The target was a bacterial biotin attachment protein: MAVIEVRLPQLGMGMVDGQVTQWLKSPGESVAAGEPLVAVDNGKATVEVESPATGRLRRIVVPTGATAPVGDVLAEIESA

The starting binder was an antibody Fv: VH: QVQLQESGAEVMKPGASVKISCKATGYTFPLYWMEWVKQRPGHGLEWIGEILALAGIIYYNEKFKGKATFTADTSSNTAYMQLSSLTSEDSAVYYCARGHPGFDYWGQGTTLTVSS VL: DIELTQSPATLSVTPGDSVSLSCRASQSVSSYLHWYQQKSHESPRLLIKYASKLESGIPSRFSGSGSGTDFTLSINSVETEDFGMYFCQQSANIPETFGGGTKLEIK

Modelled complex:
């Protein structure tokens, strides 16, 4: 098992952080590459961050309601 | 406030089995990995493995497969580790810890002494 | 298994000194490297997560740096409560592993 980071991408020009509004998967659930994982409010809109890999959601790092800077780890995916 | 409370110290004979408990309070127990760690003088810290109660997922360090068995009871928010076929090499302090980036909360440790 | 080698094994210092503790991984762990303090007869305490992120409640004199294979824990102006054991730990791969530790002791 190897760990793959899900980091908050820059989702808009001038974005420096985002607030997690909803996690769409729970720890232990399977995810596919490109599948929506988490909804983030960037101050202008709510956008979905997709899984970068196929695997299983290992842990949520930034919980619903919390804010993270662009580039910070939001969650970890475990791959086979 | 997160707290992990382990069961008390054990003195056991070789060949026996023991079950160590770790009761979690102050957080949503099934959403976090529970980690188990062995510490002996001169051997440092050894990761035994982990369990995610929400999904029933368990990973063991290969070194401890057949020695350690993890279970969890979500109704009591308690994780368990059973150690079987005890030998003097199993004499150690055993910790449970919550797996969040890093092990951010640790139990107080359970001292196991295996002697004839 | 990823082996973590900590150096030095023992570091003797006077309070007020600034120190650096090294952790080297046998293969890349990216930034999945965490630092703990353990005082005598106590459980380990998380200091730094993800190589450089200070855990809530840890004094700012502690800092971490590095990525890949070479990591450093720094303590700016060591205080008397800082003496004890320091461990690094990687969570990049199963099995997760710990370094052998550095003992920080009073000179």
């Amino acid at each position: 098992m190897a760990v793959i980071e899900v980091r908050l991408p820059q989702l808009g020009m001038g974005m420096v952080d985002g607030q997690v509004t909803q996690w769409l998967k729970s720890p232990g659930e399977s995810v596919a590459a490109g599948e929506p994982l988490v909804a983030v409010d960037n101050g202008k809109a709510t956008v979905e961050v997709e899984s970068p890999a196929t695997g299983r959601l290992r842990r949520i790092v930034v919980p619903t309601g919390a804010t993270a800077p662009v580039g910070d780890v939001l969650a970890e995916i475990e791959s086979a | 406030q997160v707290q992990l409370q382990e069961s008390g110290a054990e003195v056991m004979k070789p060949g026996a089995s023991v079950k160590i408990s770790c009761k979690a309070t102050g957080y949503t127990f099934p959403l976090y990995w529970m980690e188990w760690v062995k510490q002996r003088p001169g051997h440092g810290l050894e990761w035994i493995g982990e369990i995610l109660a929400l999904a029933g997922i368990i990973y063991y360090n290969e070194k401890f497969k057949g020695k350690a068995t993890f279970t969890a009871d979500t109704s009591s928010n308690t994780a368990y580790m059973q150690l079987s076929s005890l030998t003097s090499e199993d004499s150690a302090v055993y910790y449970c810890a919550r797996g969040h980036p890093g092990f951010d909360y640790w139990g107080q440790g359970t001292t196991l002494t295996v002697s004839s | 298994d990823i082996e973590l080698t900590q150096s030095p094994a023992t570091l003797s210092v006077t309070p007020g000194d600034s120190v650096s503790l090294s952790c080297r991984a046998s293969q890349s762990v990216s930034s999945y490297l965490h630092w703990y303090q353990q005082k005598s007869h106590e459980s380990p305490r998380l200091l730094i997560k993800y190589a450089s992120k200070l855990e809530s409640g840890i004094p700012s004199r502690f800092s971490g740096s590095g990525s890949g294979t070479d990591f450093t824990l720094s303590i700016n102006s060591v205080e008397t409560e800082d003496f004890g054991m320091y461990f690094c730990q990687q969570s990049a791969n199963i099995p997760e592993t710990f370094g052998g530790g550095t003992k920080l002791e009073i000179k």

Binder residues are marked HC (heavy chain) or LC (light chain) and numbered sequentially along each chain; unmarked residues belong to the target. All structures were predicted, and each effect came from comparing modelled interfaces, not from measurement.

The site spanned several strands and adjoining loops. The HC covered P27 and a basic patch of R56, R58 and R59, while the LC lay over the N-terminal residues and the acidic E5, D72 and E76. Each design was built on and compared with the reference, the best design so far, which was initially the starting Fv.

Design 1 changed Y to F at LC position 50 and N to K at LC position 93. In CDR-L2, the tyrosine had rested on V73 and hydrogen-bonded to E76; in CDR-L3, the asparagine had only grazed M1 and A2. The pair was computed to be unfavorable, with no reliable pose. Losing the hydroxyl with nothing else to engage E76 may have contributed.

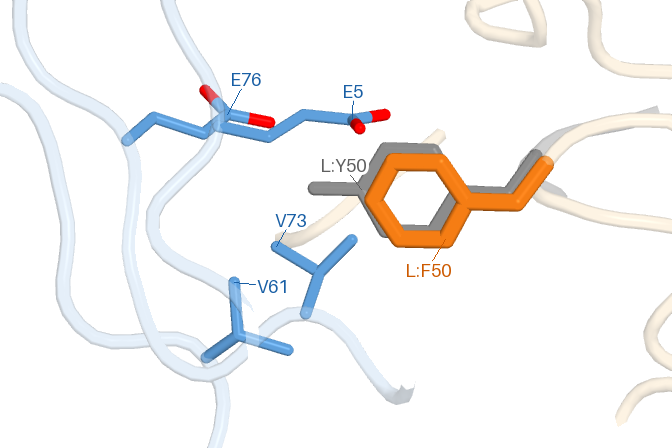
Y to F at LC position 50 is shown near V73 and E76, with the old side chain gray, the new one orange and target residues blue. Dashes in these pictures mark polar contacts in a single prediction; some don't hold up in repeat predictions, and the text doesn't count them.

Design 2 combined L to F at HC position 31, I to Y at HC position 57 and Y to I at LC position 50. The old residues had, respectively, brushed P27, packed against R56, and contacted V73 and E76. This combination was computed to be strongly unfavorable, and the binder could not be placed with confidence. Crowding near R56 and an unreplaced bond to E76 were both plausible causes.

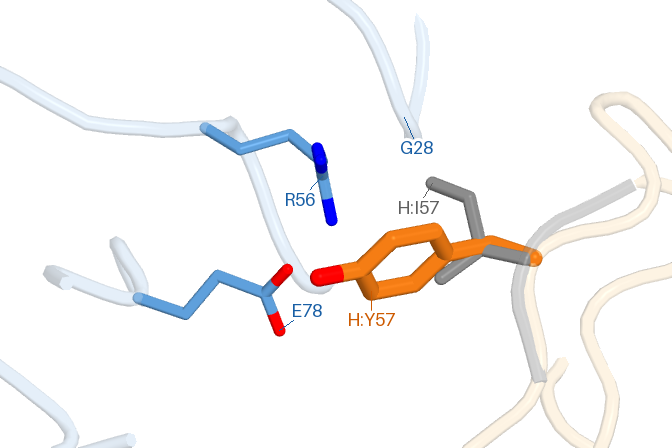
I to Y at HC position 57 is overlaid on the reference pose beside G28, R56 and E78.

In design 3, the substitutions were K to F at LC position 53 and I to N at LC position 94. The lysine had formed a salt bridge with D72, and the isoleucine had lain against M1. The computed effect was highly unfavorable, leaving no dependable pose. Phenylalanine cannot pair with a carboxylate, and polar asparagine probably suited methionine less well.

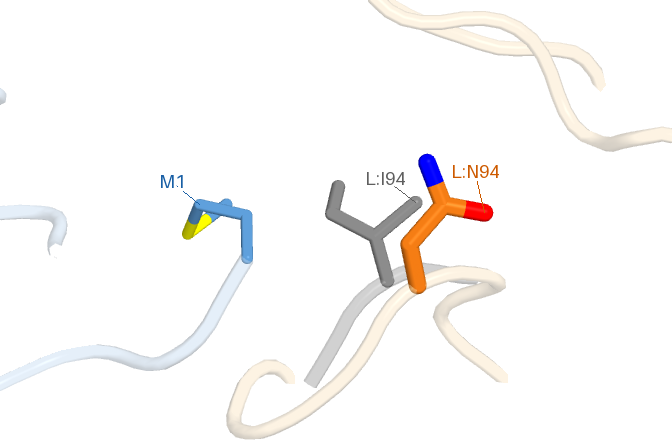
I to N at LC position 94 is superimposed on the reference pose next to M1.

Design 4 changed Y to E at HC position 59 and E to S at LC position 96. The CDR-H2 tyrosine had hydrogen-bonded to R56 and E78, while the CDR-L3 glutamate had paired with R58. Together they were computed to be very unfavorable. No trustworthy pose emerged, but a new carboxylate beside E78 could have been repelled.

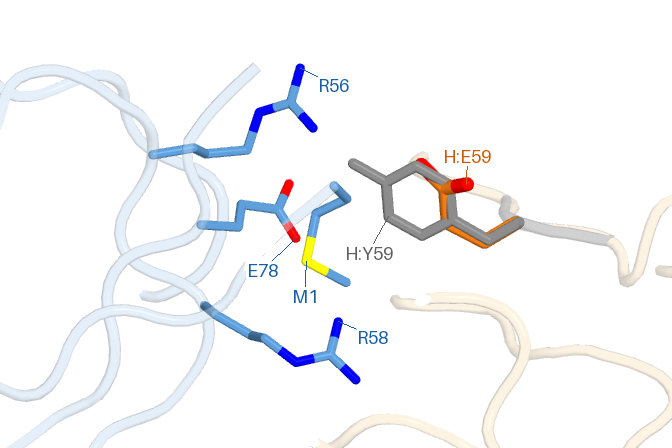
Y to E at HC position 59 is laid onto the reference pose among R56, R58 and E78.

Design 5 carried I to M at HC position 57, Y to Q at HC position 59 and G to S at HC position 99. The first two residues had covered R56 and E78 between them, and the backbone of the CDR-H3 glycine had hydrogen-bonded to R59. The set was computed to be unfavorable, and its pose was uncertain. More flexible side chains may have packed less well than the isoleucine and the ring.

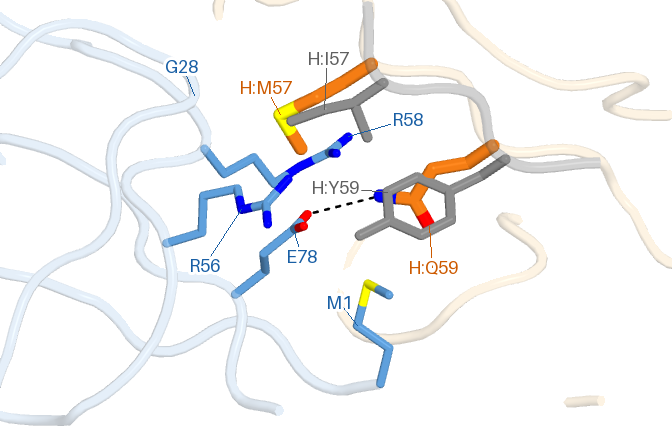
Y to Q at HC position 59 and I to M at HC position 57 appear with R56, R58 and E78.

Design 6 changed G to A at HC position 99, whose backbone had bonded to R59, and S to I at LC position 91, which had scarcely reached V3. The result was computed to be unfavorable. Both substitutions added bulk where room may have been limited, although no reliable pose was available to confirm this.

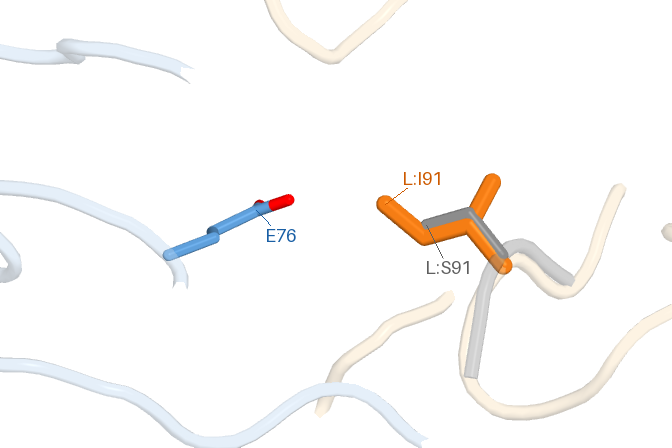
S to I at LC position 91 is overlaid on the reference pose near E76.

Design 7 paired L to I at HC position 54 with Y to W at LC position 32. The leucine had touched P27, and the CDR-L1 tyrosine had lain across V3 and E5, hydrogen-bonding to the E5 backbone. An unfavorable effect was computed, without a well-defined pose. The larger indole might have fitted poorly against the strand, or the altered branching might have disturbed packing at P27.

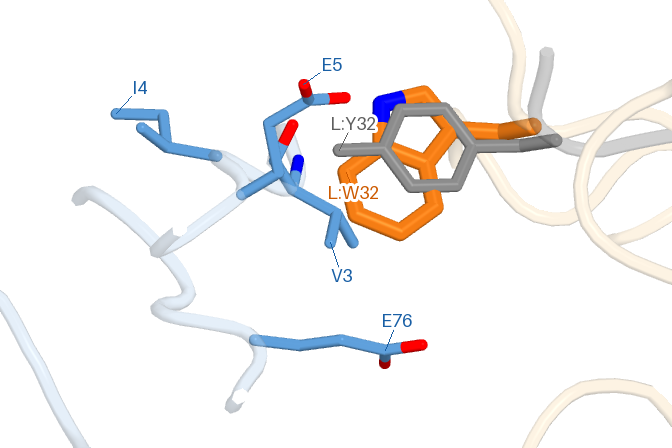
Y to W at LC position 32 is shown with V3, I4, E5 and E76.

Design 8 changed H to N at HC position 100 and E to Q at LC position 96. The CDR-H3 histidine had lightly contacted R59, I60 and V61, and the glutamate had formed a salt bridge with R58. The pair was computed to be favorable, and this design became the reference. HC N100 skimmed R59 and I60, LC Q96 only grazed R58, and LC A92 lost its backbone hydrogen bond with V3. These contacts did not explain the gain, though R58 was also paired with HC E50 and perhaps had no need of another acid.

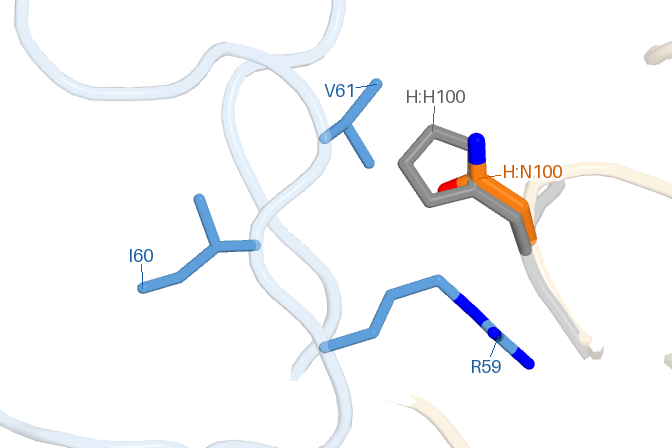
H to N at HC position 100 is shown beside R59, I60 and V61.

Design 9 introduced E to N at HC position 50, Y to G at HC position 59 and G to F at HC position 99. These residues had supplied a salt bridge to R58, a hydrogen bond and packing at E78, and a backbone bond to R59. The combination was computed to be strongly unfavorable and gave no credible pose. R58 had probably lost its remaining acidic partner on the binder, though the removed and added rings could also have mattered.

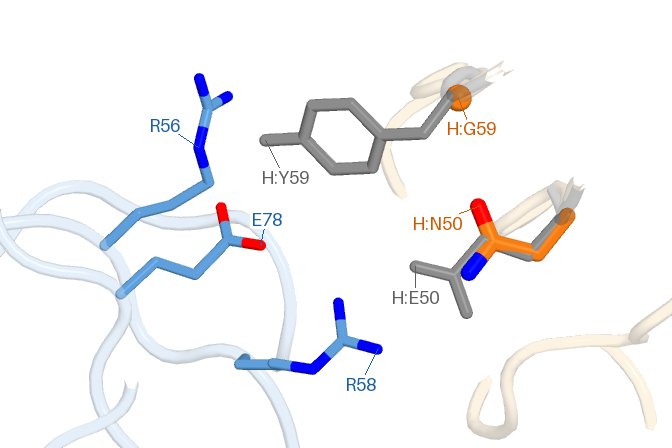
Y to G at HC position 59 and E to N at HC position 50 are superimposed on the reference pose with R56, R58 and E78.

Design 10 changed A to T at HC position 55, at the fringe of P27 and G28, and I to T at LC position 94, which had rested against M1. Its computed effect was highly unfavorable, and its placement was unresolved. As in design 3, a polar residue facing M1 may have weakened hydrophobic packing, but neither design isolated that substitution.

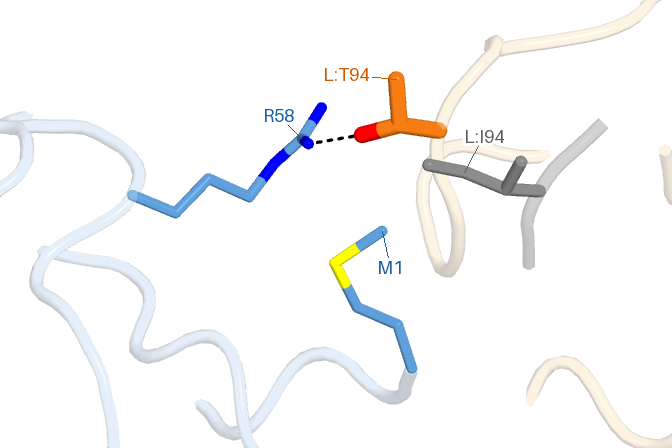
I to T at LC position 94 appears with M1 and R58.

Design 11 altered CDR-L3 with A to G at LC position 92, I to V at LC position 94 and P to R at LC position 95. The alanine had brushed M1, A2 and V3, the isoleucine had packed against M1, and the proline had made no consistent contact. The set was computed to be favorable and was carried into the reference. LC G92 restored the backbone bond with V3, while LC V94 bonded backbone to backbone with M1 and packed against M1 and E78. HC L54 regained its packing with P27, and LC R95 had no stable partner on the target. The substitutions may jointly have let the loop align more closely with the target's N-terminus.

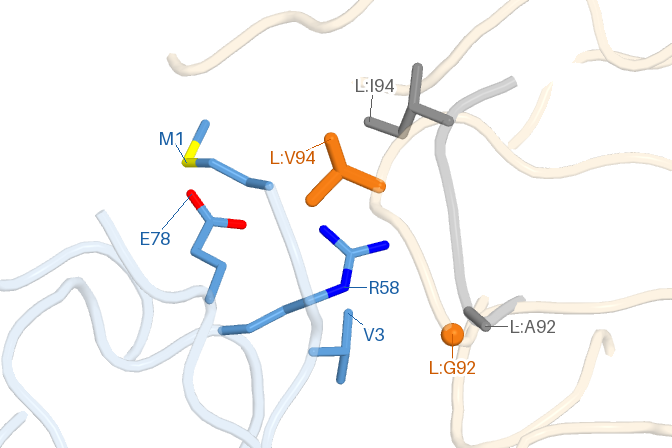
I to V at LC position 94 and A to G at LC position 92 are shown with M1, V3 and E78.

Design 12 changed Y to Q at LC position 32 and Y to L at LC position 50. The first tyrosine had covered V3 and E5 and bonded to the E5 backbone; the second had contacted V73 and bonded to E76. This pair was computed to be strongly favorable and gave the new reference. LC Q32 hydrogen-bonded to both E5 and E76, LC L50 kept the packing against V73, and LC S31 gained a bond to R7. Glutamine apparently took over the polar role at E76, leaving leucine a purely hydrophobic one. That could explain why removing LC Y50 fared differently in designs 1 and 2.

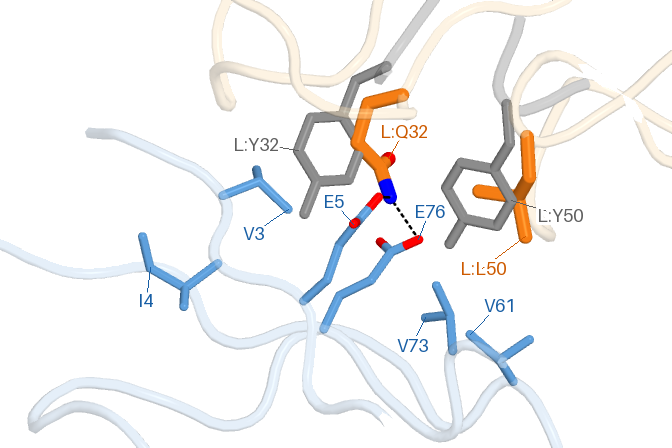
Y to Q at LC position 32 and Y to L at LC position 50 are shown near E5, V73 and E76.

Design 13 combined W to E at HC position 33 with L to V at HC position 54. The CDR-H1 tryptophan had lain against R58 and hydrogen-bonded to its backbone, and the leucine had contacted P27. The outcome was computed to be very unfavorable, with no reliable pose. A complementary charge probably could not replace the broad face and hydrogen-bond donor of the indole, and valine may have fallen short of P27.

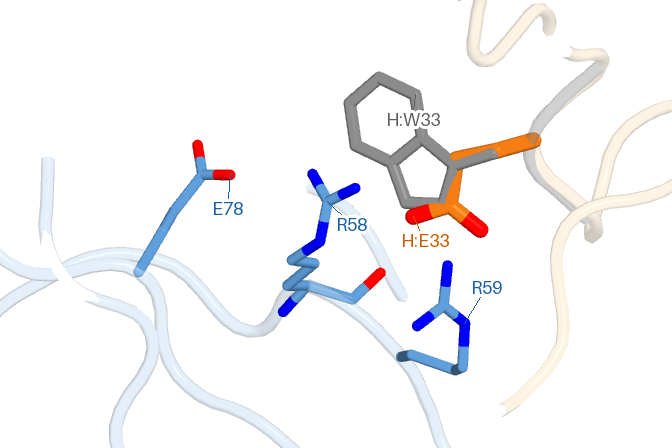
W to E at HC position 33 is laid onto the reference pose beside R58, R59 and E78.

Design 14 changed S to G at LC position 30, Q to N at LC position 32 and G to A at LC position 92. The serine had grazed E5, the glutamine had bonded to E5 and E76, and the glycine had paired with the V3 backbone. A strongly unfavorable effect was computed. LC A92 kept the backbone bond, but LC G30 had no lasting contact and LC N32 bonded only to E5. The shorter amide's failure to reach E76 was the likeliest cause.

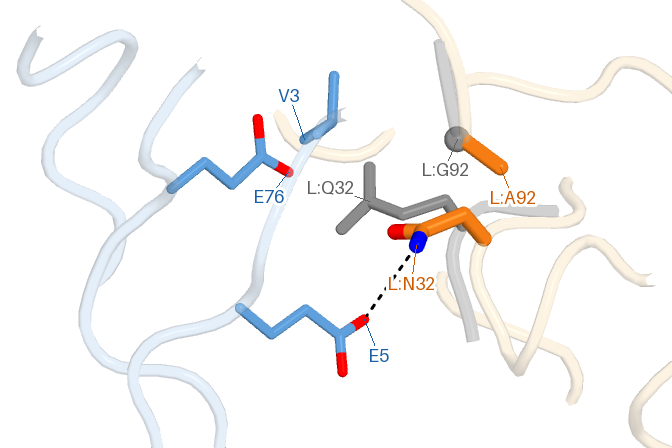
Q to N at LC position 32 and G to A at LC position 92 appear with V3, E5 and E76.

Design 15 carried Y to H at HC position 59 and Q to N at LC position 96. The tyrosine had packed against M1 and E78 and bonded to R56 and E78, whereas the glutamine had hardly met R58. The pair was computed to be roughly neutral, so the reference was retained. HC H59 only skimmed M1, R58 and E78, LC N96 still grazed R58, and LC N93 lost a bond to the M1 backbone. Why these losses cost so little was unclear.

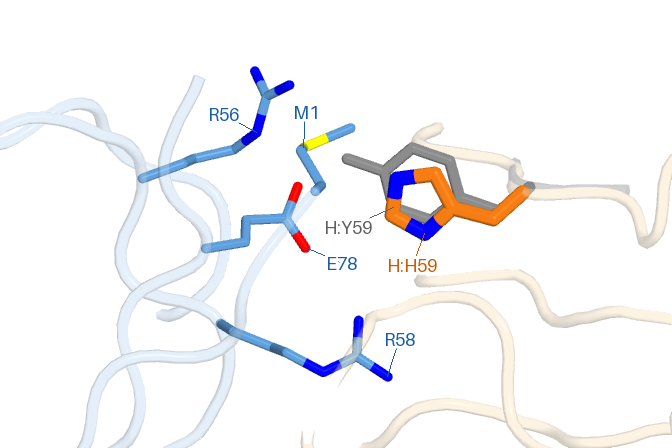
Y to H at HC position 59 is shown among M1, R56, R58 and E78.

Design 16 changed I to S at HC position 57, which had leaned on R56, and S to L at LC position 91, which had lightly touched V3. These substitutions were computed to be highly unfavorable, and the pose was undetermined. Serine offered less surface to the arginine's aliphatic stem, and leucine may have overfilled a small space, as suspected of isoleucine in design 6.

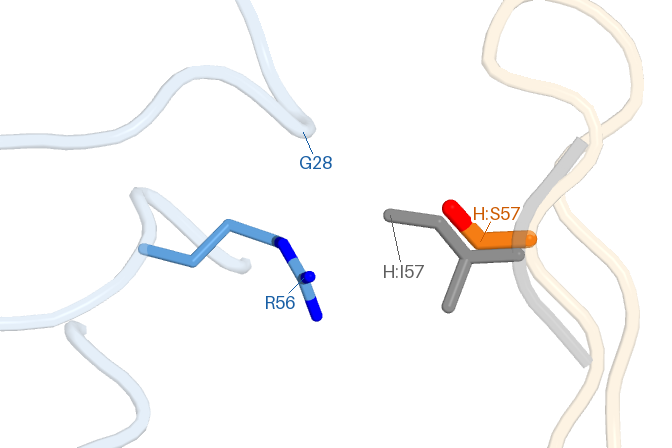
I to S at HC position 57 is overlaid on the reference pose near G28 and R56.

Design 17 paired Y to F at HC position 59 with N to R at HC position 100. The tyrosine had hydrogen-bonded to R56 and E78, and the asparagine had brushed R59 and I60. The computed result was very unfavorable, with no dependable pose. Because design 15 had tolerated losing the tyrosine's bonds, a bulky positive residue near R59 was a plausible cause, although a wholly nonpolar ring could also have contributed.

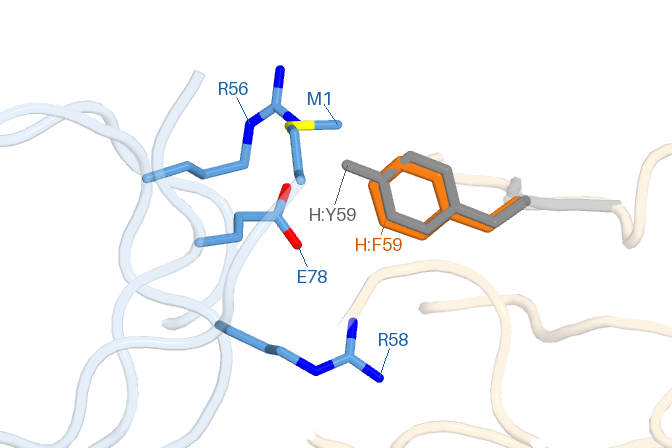
Y to F at HC position 59 is superimposed on the reference pose with M1, R56, R58 and E78.

Design 18 changed L to R at HC position 52, which had rested on P27, and Y to S at HC position 59, which had engaged M1, R56 and E78. The pair was computed to be strongly unfavorable. HC R52 still packed against P27, but HC L54 no longer did, and HC S59 made no consistent contact. Serine was probably too short, and arginine may have unsettled CDR-H2 near the basic patch.

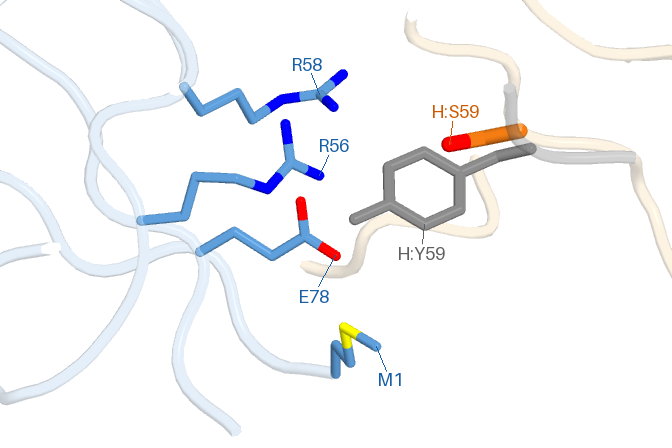
Y to S at HC position 59 appears beside M1, R56, R58 and E78.

Design 12, which also carried the substitutions of designs 8 and 11, was the best overall. It had a confidently predicted interface and was computed to be far more favorable than the starting Fv.

Its sequence was: VH: QVQLQESGAEVMKPGASVKISCKATGYTFPLYWMEWVKQRPGHGLEWIGEILALAGIIYYNEKFKGKATFTADTSSNTAYMQLSSLTSEDSAVYYCARGNPGFDYWGQGTTLTVSS VL: DIELTQSPATLSVTPGDSVSLSCRASQSVSSQLHWYQQKSHESPRLLIKLASKLESGIPSRFSGSGSGTDFTLSINSVETEDFGMYFCQQSGNVRQTFGGGTKLEIK

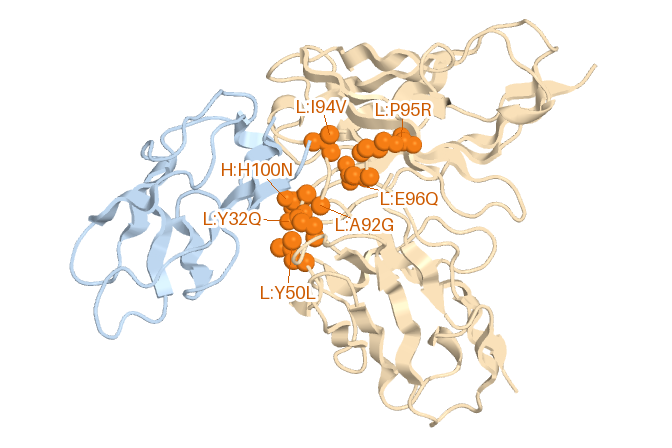
The whole final complex is shown with the target pale blue, the binder pale orange and the side chains that differ from the start as orange spheres.

Taken together, the predictions favored an HC that met R58 with the indole of HC W33 and the acid of HC E50, set the aliphatic HC L52, HC L54 and HC I57 against P27 and R56, and laid HC P101 over R59 and V61. HC position 59 did best with a polar ring, tyrosine or histidine. On the LC, they favored an amide long enough to span E5 and E76 at position 32, together with leucine against V73 at position 50, while LC S31 bonded to E5 and R7 and LC K53 paired with D72. In CDR-L3, the preferred loop made backbone bonds to V3 and M1 through LC G92 and the hydrophobic LC V94, and a neutral amide sufficed at LC position 96.

The predictions disfavored designs that enlarged HC G99 or LC S91, made LC position 94 polar, left E76 without a partner, or placed arginine at HC position 52 or 100. Designs that traded the rings at HC position 33 or 59 for glutamate also fared poorly, despite the nearby target arginines. Since every design contained several substitutions, these preferences for individual positions remained inferences.